# Single-residue edits to a minibinder against a Hahella DUF4375 protein

The target is a DUF4375 domain-containing protein from an unclassified Hahella. Its binding site spans helices and loops and mixes acidic, polar and aromatic side chains.

Target sequence: MADKNLETRLREIDWRQYSGPDLYAPDKLIASMLALINLHDQNASNAVGDAILNTLGNNHRGVYYPAALAALDLLINMAEAADQPARMRCARSILNDLYYFEPELGYYDGCSDEELKRFVCTKLQPYSDAKFSL

Starting 74-residue minibinder: SKKEKEKLTEEFIKVIPKYEEDPDYKKLKKAAKALKEGQYETGADFLENLIENSKNPLLKKDAEKFYKKFKALL

Co-folded model of the target and the binder:
């Protein structure tokens, strides 16, 4: 039920509406988030996390795209759900990375860079401790 | 002092491009960002994570050098 609810919530978002560079691929984003939703194997956690960060942003450069903002509530839900520990740890590590990432300039309308960064940092501050980093 | 911590942070930041191709490049940047923002204990914790978990001996050596220097100033 919880996994089906998460998948329904994921698919209800129109990921194509968000601006992004060529690396932003909504179909790959959906696939990577489904892999996280269904993650049970801790050995796969780093690969799943890296895949998500490379669709929500650029994992190497440490930036996120607008779609990352829409993913935050789903990621937080998984980060707080202890019934799947591998998924919980992976989600916490993703949120830790996003806390330290920067928004990719040029894709955000309607808010200053300062407002955006404050929103993300405030929302993700509970995940900022180095202990959450895989 | 605050000036010493800021100078040490700038020295650390100059090291980071050396590891651009390393899998732990992202953690180095997270450490740098924490240190730049004055979160020195958090930054040191990321350096400790790198000392413990990186498979690159050169990166571990640099992380240990800066970890010890920041801890001495805290």
């Amino acid at each position: 039920m919880a996994d089906k609810n998460l998948e329904t919530r994921l698919r209800e978002i129109d990921w194509r509406q968000y601006s992004g560079p060529d690396l932003y691929a909504p179909d790959k984003l959906i696939a990577s988030m489904l892999a996280l939703i269904n993650l049970h194997d801790q050995n796969a956690s780093n690969a799943v996390g890296d895949a998500i960060l490379n669709t929500l942003g650029n994992n190497h450069r440490g930036v996120y795209y607008p779609a990352a903002l829409a993913a935050l509530d789903l990621l937080i839900n998984m980060a707080e759900a202890a019934d799947q520990p591998a998924r919980m740890r992976c989600a916490r590590s993703i949120l830790n990375d996003l806390y330290y990432f920067e928004p990719e300039l040029g894709y955000y309308d309607g808010c200053s860079d300062e407002e955006l960064k404050r929103f993300v940092c405030t929302k993700l501050q509970p995940y900022s401790d180095a202990k959450f980093s895989l | 002092s605050k000036k010493e911590k800021e100078k040490l942070t700038e020295e650390f930041i100059k090291v980071i491009p050396k590891y651009e191709e390393d899998p732990d490049y992202k953690k180095l940047k997270k450490a740098a960002k924490a240190l730049k923002e004055g979160q020195y204990e958090t930054g040191a914790d990321f350096l400790e994570n790198l000392i413990e978990n990186s498979k690159n001996p050169l990166l571990k050596k640099d992380a240990e050098k800066f970890y010890k220097k920041f801890k001495a100033l805290l």

All structures are predicted, and the binding outcomes are computed from them rather than measured. Each step makes one edit to the baseline, the best design so far.

## Lys55→Asn

Binder Lys55 lies in a loop and has no stable contact with the target. The substitution to asparagine is predicted to reduce affinity and is not kept. Asn55 also stays clear of the target, and although binder Lys30 gains packing against target Asp97, the contacts do not explain the loss.

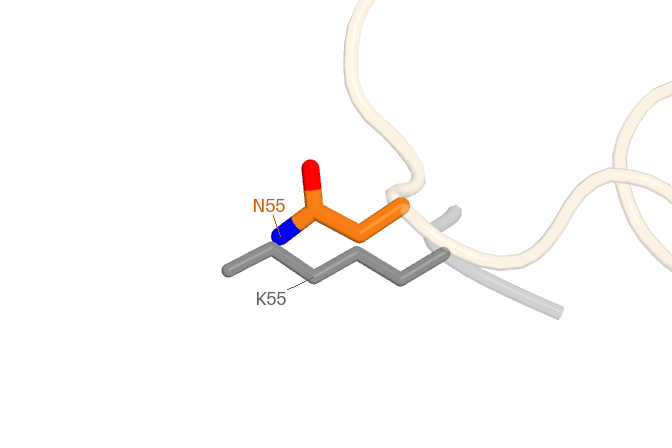
Lys55→Asn, with the old side chain in gray and the new one in orange; target residues, blue in close-ups, are too distant to appear here. Each close-up shows one of several predicted models, with close polar atoms joined by dashes; only those that persist from model to model count as bonds in the text.

## Asp45→Gly

Asp45, in binder helix 3, sits near the similarly charged target Asp129. With glycine here, the binder is predicted to hold the target more tightly, and the edit enters the baseline. Gly45 only grazes target Ala130, so the gain probably comes from removing the repulsion between carboxylates.

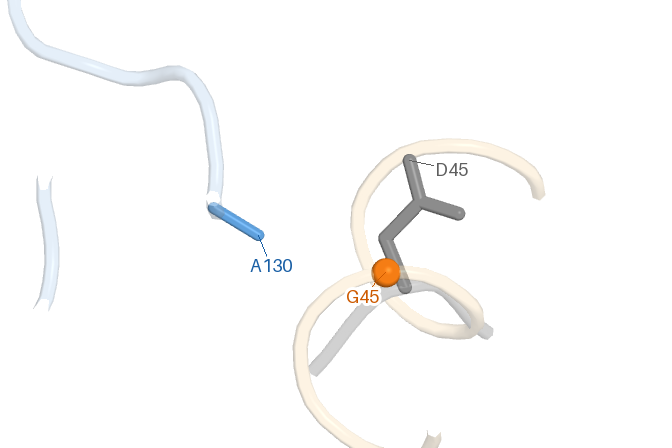
Asp45→Gly beside target Ala130.

## Glu37→Met

Glu37, in binder helix 2, makes no persistent target contact. Once methionine is in the sequence, affinity is expected to be higher, and the edit is carried forward. Met37 rests against target Tyr99, and binder Ala34 now meets target Tyr100. A flexible, nonpolar side chain likely suits this aromatic surface better than a carboxylate does.

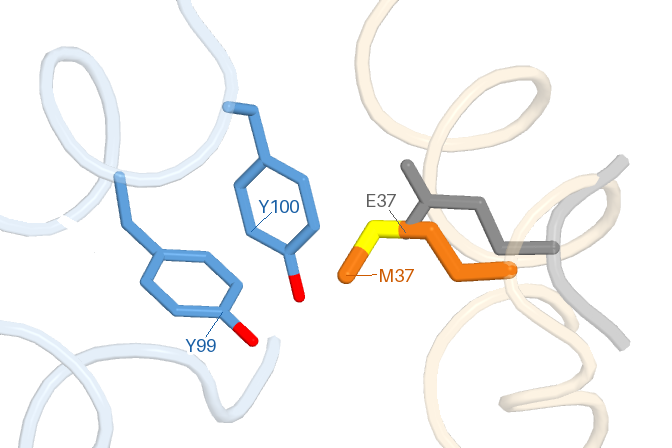
Glu37→Met with target Tyr99 and Tyr100.

## Phe46→Met

Phe46, in binder helix 3, packs against target Asn96, Tyr100, Ala130 and Ser133. Computed affinity is sharply down with methionine, so the baseline stands. Met46 retains only the Tyr100 contact, and binder Met37 also reaches that ring. Hydrophobicity alone seems insufficient, since a thin chain cannot cover the same surface as a broad ring.

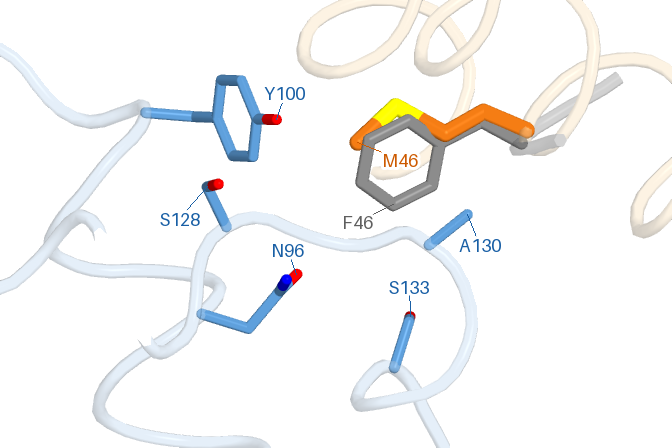
Phe46→Met with target Asn96, Tyr100, Ala130 and Ser133.

## Phe46→His

This step puts a smaller, polar ring in place of the binder phenyl group that lies against target Asn96, Tyr100, Ala130 and Ser133. The substitution is predicted to reduce affinity greatly, and Phe46 stays. His46 hydrogen-bonds to Tyr100 and contacts both it and Ala130, but loses Asn96 and Ser133. The new bond apparently cannot repay the lost packing and the cost of burying a polar group.

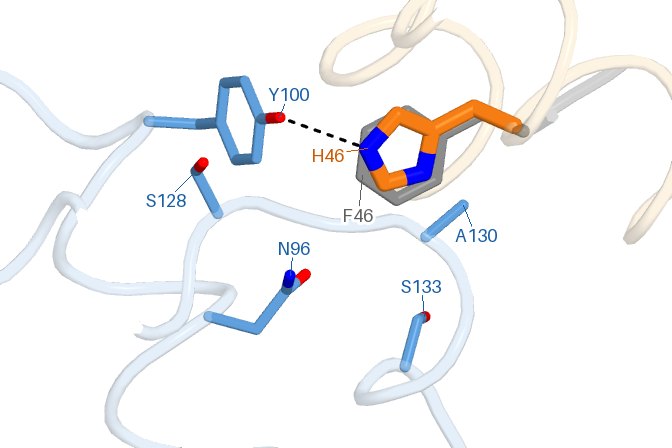
Phe46→His among target Asn96, Tyr100, Ala130 and Ser133.

## Lys26→Gln

Lys26, in binder helix 2, forms salt bridges with target Asp50 and Asp97, hydrogen-bonds to Asn59, and lies along Asn59, Asp97 and Phe101. With glutamine, modelled binding is looser, and the edit is dropped. Gln26 keeps only the packing against Phe101. The likely cause is that a shorter, neutral side chain cannot pair with the aspartates as lysine does.

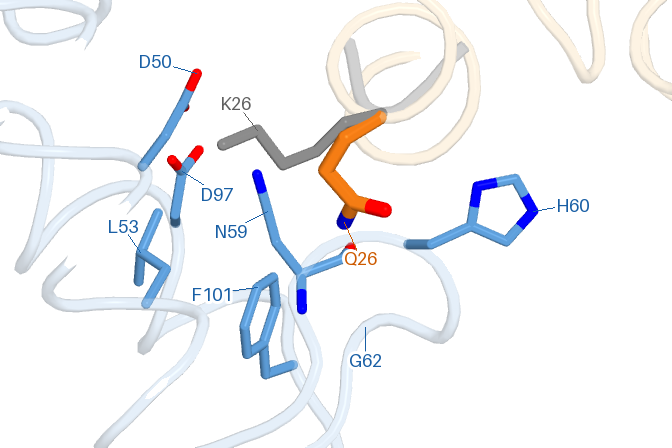
Lys26→Gln with surrounding target residues, including Asp50, Asn59, Asp97 and Phe101.

## Phe46→Gln

Glutamine replaces binder Phe46, whose ring touches target Asn96, Tyr100, Ala130 and Ser133. Once this edit is in place, expected affinity is far lower, and the baseline is unchanged. Gln46 makes only glancing contact with Tyr100 and Ala130. A flexible amide presumably offers neither the shape nor the nonpolar area that this patch accommodates.

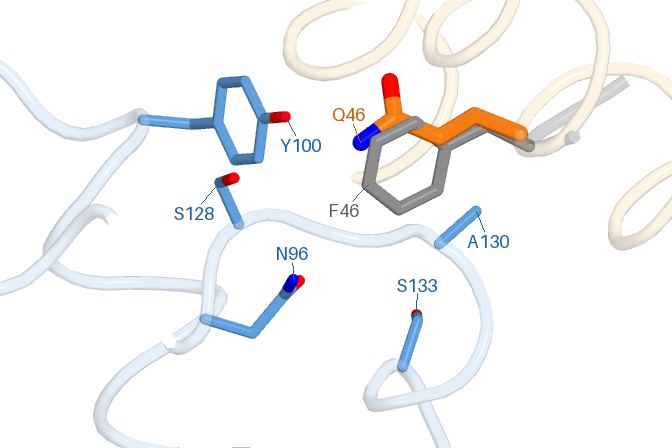
Phe46→Gln near target Asn96, Tyr100, Ala130 and Ser133.

## Asn49→Met

Asn49, in binder helix 3, lightly brushes target Ala130 and Ser133. For methionine, predicted affinity goes steeply down, and the edit is not retained. Met49 actually packs more fully against both residues, so contact alone does not explain the result. One possibility is that this position needs a polar group next to the target's backbone and serine hydroxyl.

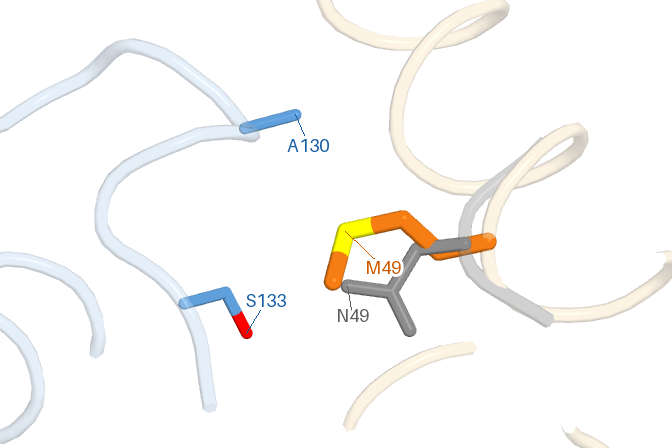
Asn49→Met beside target Ala130 and Ser133.

## Lys30→Ile

Lys30, in binder helix 2, hydrogen-bonds to target Asn96 and Ser133, forms a salt bridge with Asp97, and packs against Asp97 and Tyr100. The isoleucine substitution greatly reduces modelled affinity and is set aside. Ile30 preserves the packing but none of the polar interactions, while binder Lys27 gains a hydrogen bond to Ser133. This suggests that much of the value of Lys30 lies in its charged tip.

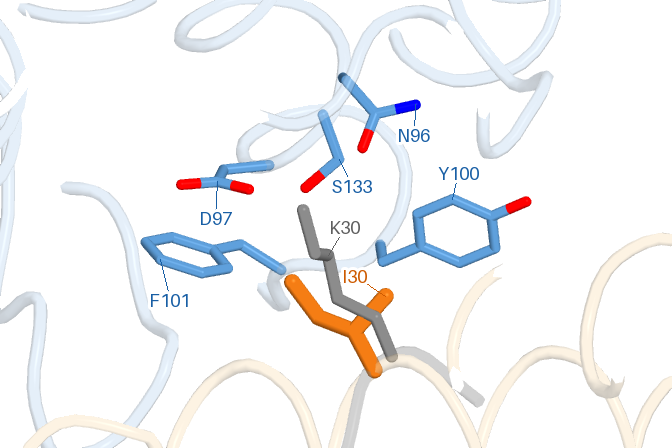
Lys30→Ile with target Asn96, Asp97, Tyr100, Phe101 and Ser133.

## Asn49→Gln

This edit lengthens binder Asn49, which only just reaches target Ala130 and Ser133, by one methylene group. The resulting binder is predicted to bind more tightly and becomes the baseline. Gln49 packs against Ala130 and hydrogen-bonds to its backbone. The extra length probably brings the amide within range of a bond that methionine cannot supply.

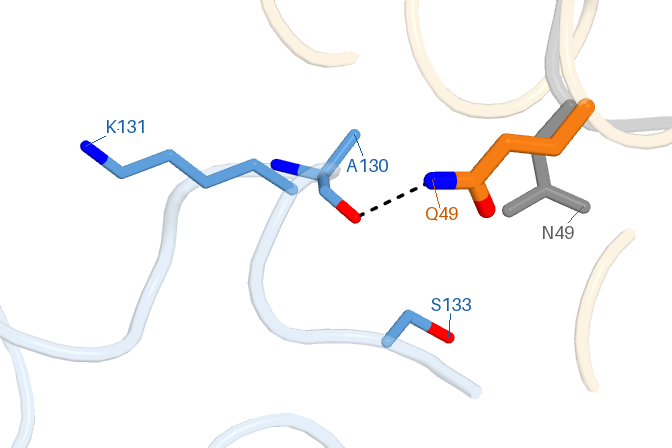
Asn49→Gln with target Ala130, Lys131 and Ser133.

## Lys30→Glu

Glutamate reverses the charge of binder Lys30, which pairs with target Asp97 and also contacts Asn96, Tyr100 and Ser133. Once Glu30 is present, affinity is expected to be much lower, and lysine is retained. The variant has no reliably modelled binding position, so its contacts are unknown. Repulsion from Asp97 in place of a salt bridge is a plausible cause.

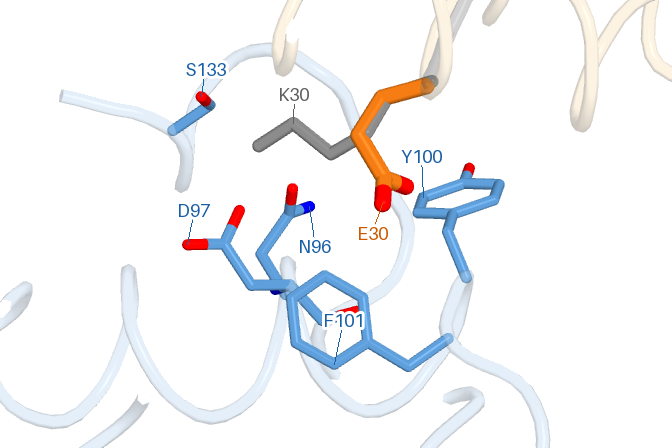
Lys30→Glu, overlaid on the earlier design's pose, with target Asn96, Asp97, Tyr100, Phe101 and Ser133.

## Lys30→Arg

Arginine puts a different positive group at binder position 30, where lysine engages target Asn96, Asp97, Tyr100 and Ser133. Computed affinity is far down, and the baseline holds. The predicted complex is too uncertain for contacts to be assigned. Charge alone appears insufficient, perhaps because the broad guanidinium group does not fit where lysine's compact amine does.

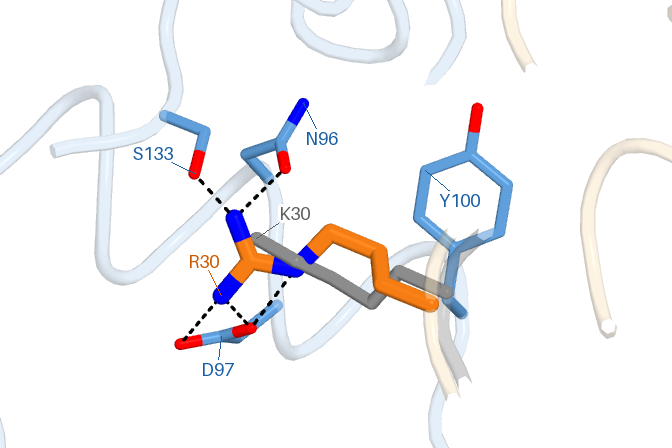
Lys30→Arg with target Asn96, Asp97, Tyr100 and Ser133.

## Phe46→Gly

Glycine removes the side chain of binder Phe46, which in the current baseline covers target Tyr100, Ala130 and Ser133. The substitution is predicted to reduce affinity severely and is discarded. Gly46 has no lasting target contact. Elsewhere, binder Lys26 loses its salt bridge to target Asp50 and its packing against Asp97, and binder Lys27 loses its bond to target Leu134. New hydrogen bonds link binder Glu20, Lys33 and Gln39 to target His60, Phe101 and Tyr100, respectively. The ring may therefore help seat the wider interface, and glycine may also weaken helix 3.

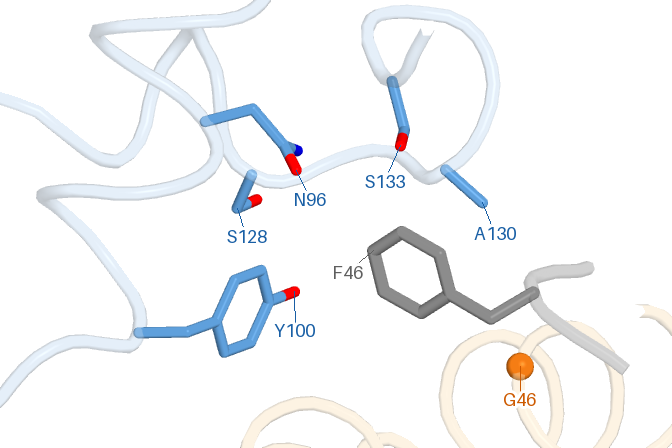
Phe46→Gly with target Asn96, Tyr100, Ala130 and Ser133.

## Lys26→Asn

Binder Lys26 bridges target Asp50 and Asp97 while contacting Asn59 and Phe101. With asparagine in its place, the binder is expected to bind more loosely, so lysine remains. Asn26 keeps only a hydrogen bond to Asp97. Binder Glu20 gains a hydrogen bond to target His60, and binder Met37 gains contact with target Tyr100. As with glutamine, the loss of charge and reach probably dominates.

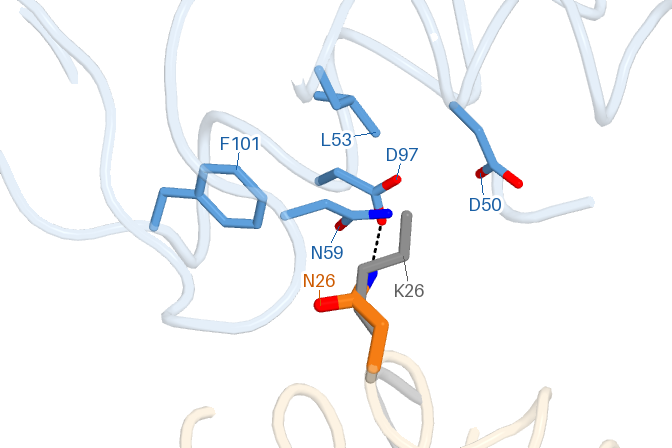
Lys26→Asn with target Asp50, Leu53, Asn59, Asp97 and Phe101.

## Lys27→Tyr

Lys27, in binder helix 2, hydrogen-bonds to the backbone of Leu134, the last residue of the target chain. Once tyrosine is introduced, predicted affinity is far lower, and the edit is left out. Tyr27 leans against Leu134 without that bond. Binder Lys29 loses its bond to the target His60 backbone, although the backbone of binder Glu20 gains one to His60, and binder Lys30 no longer packs against target Asp97. The bulky ring may both remove a polar anchor and shift its neighbours on the helix.

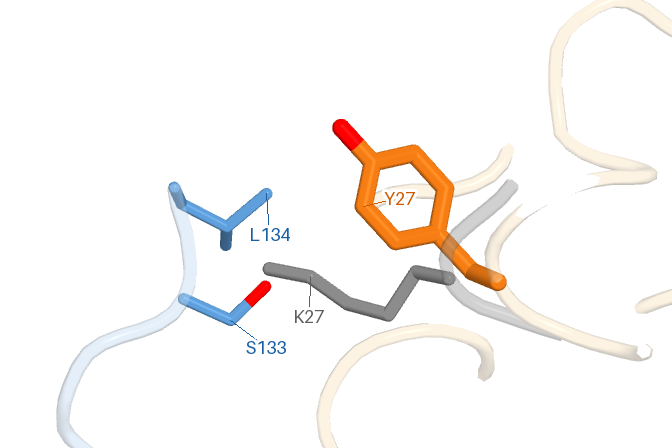
Lys27→Tyr beside target Ser133 and Leu134.

## Gln49→Ala

Binder Gln49 rests against target Ala130 and bonds to its backbone. Modelled affinity is down with alanine, so the baseline keeps glutamine. Ala49 makes no consistent target contact, supporting the inference that this position benefits from both length and a polar tip.

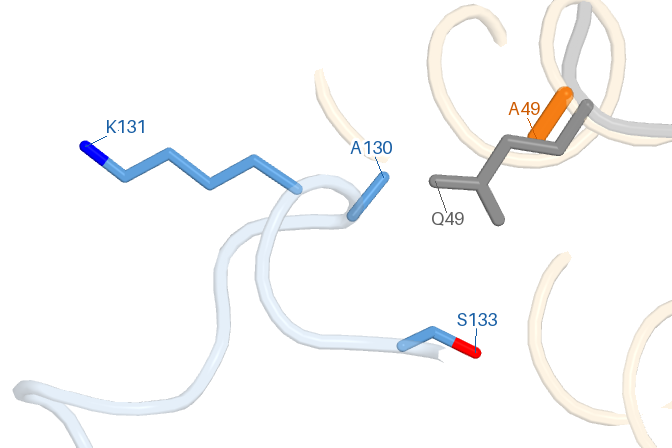
Gln49→Ala with target Ala130, Lys131 and Ser133.

## Glu37→Met, Asp45→Gly and Asn49→Gln together

The best design overall carries these three edits. Its predicted binding is far better than that of the starting design, and its interface is modelled with confidence.

Final sequence: SKKEKEKLTEEFIKVIPKYEEDPDYKKLKKAAKALKMGQYETGAGFLEQLIENSKNPLLKKDAEKFYKKFKALL

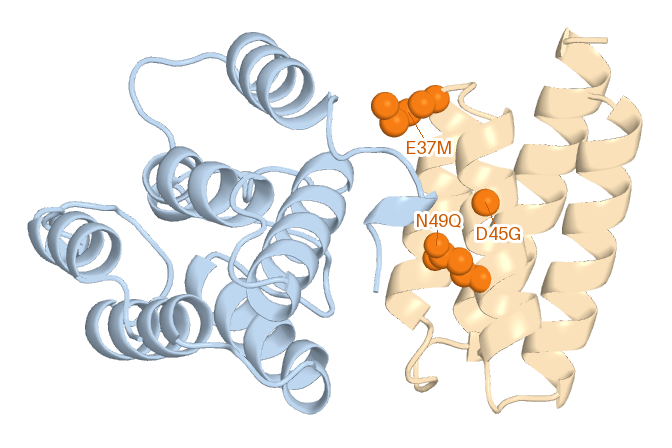
The whole final complex, with the target in pale blue, the binder in pale orange and the edited positions 37, 45 and 49 as orange spheres.

The predictions favor a binder whose helix 2 presents lysines to the target's acidic and polar groups: Lys26 to Asp50, Asn59 and Asp97, Lys30 to Asn96, Asp97 and Ser133, and Lys27 to the Leu134 backbone. Binder Tyr25 and Lys29 also contact target His60, and binder Lys33 pairs with target Glu102, although no step tests these positions.

Around the target's tyrosines, the predictions favor nonpolar packing, with binder Met37 against Tyr99 and the large ring of Phe46 across Tyr100, Ala130 and Ser133. Binder position 49 does best with an amide long enough to reach the target Ala130 backbone.

On the same computed evidence, a binder should avoid negative charge at position 45 near target Asp129, smaller or more polar residues at 46, neutral amides at 26, tyrosine at 27, and methionine or alanine at 49. At position 30, none of the replacements tried can stand in for lysine, even positively charged arginine.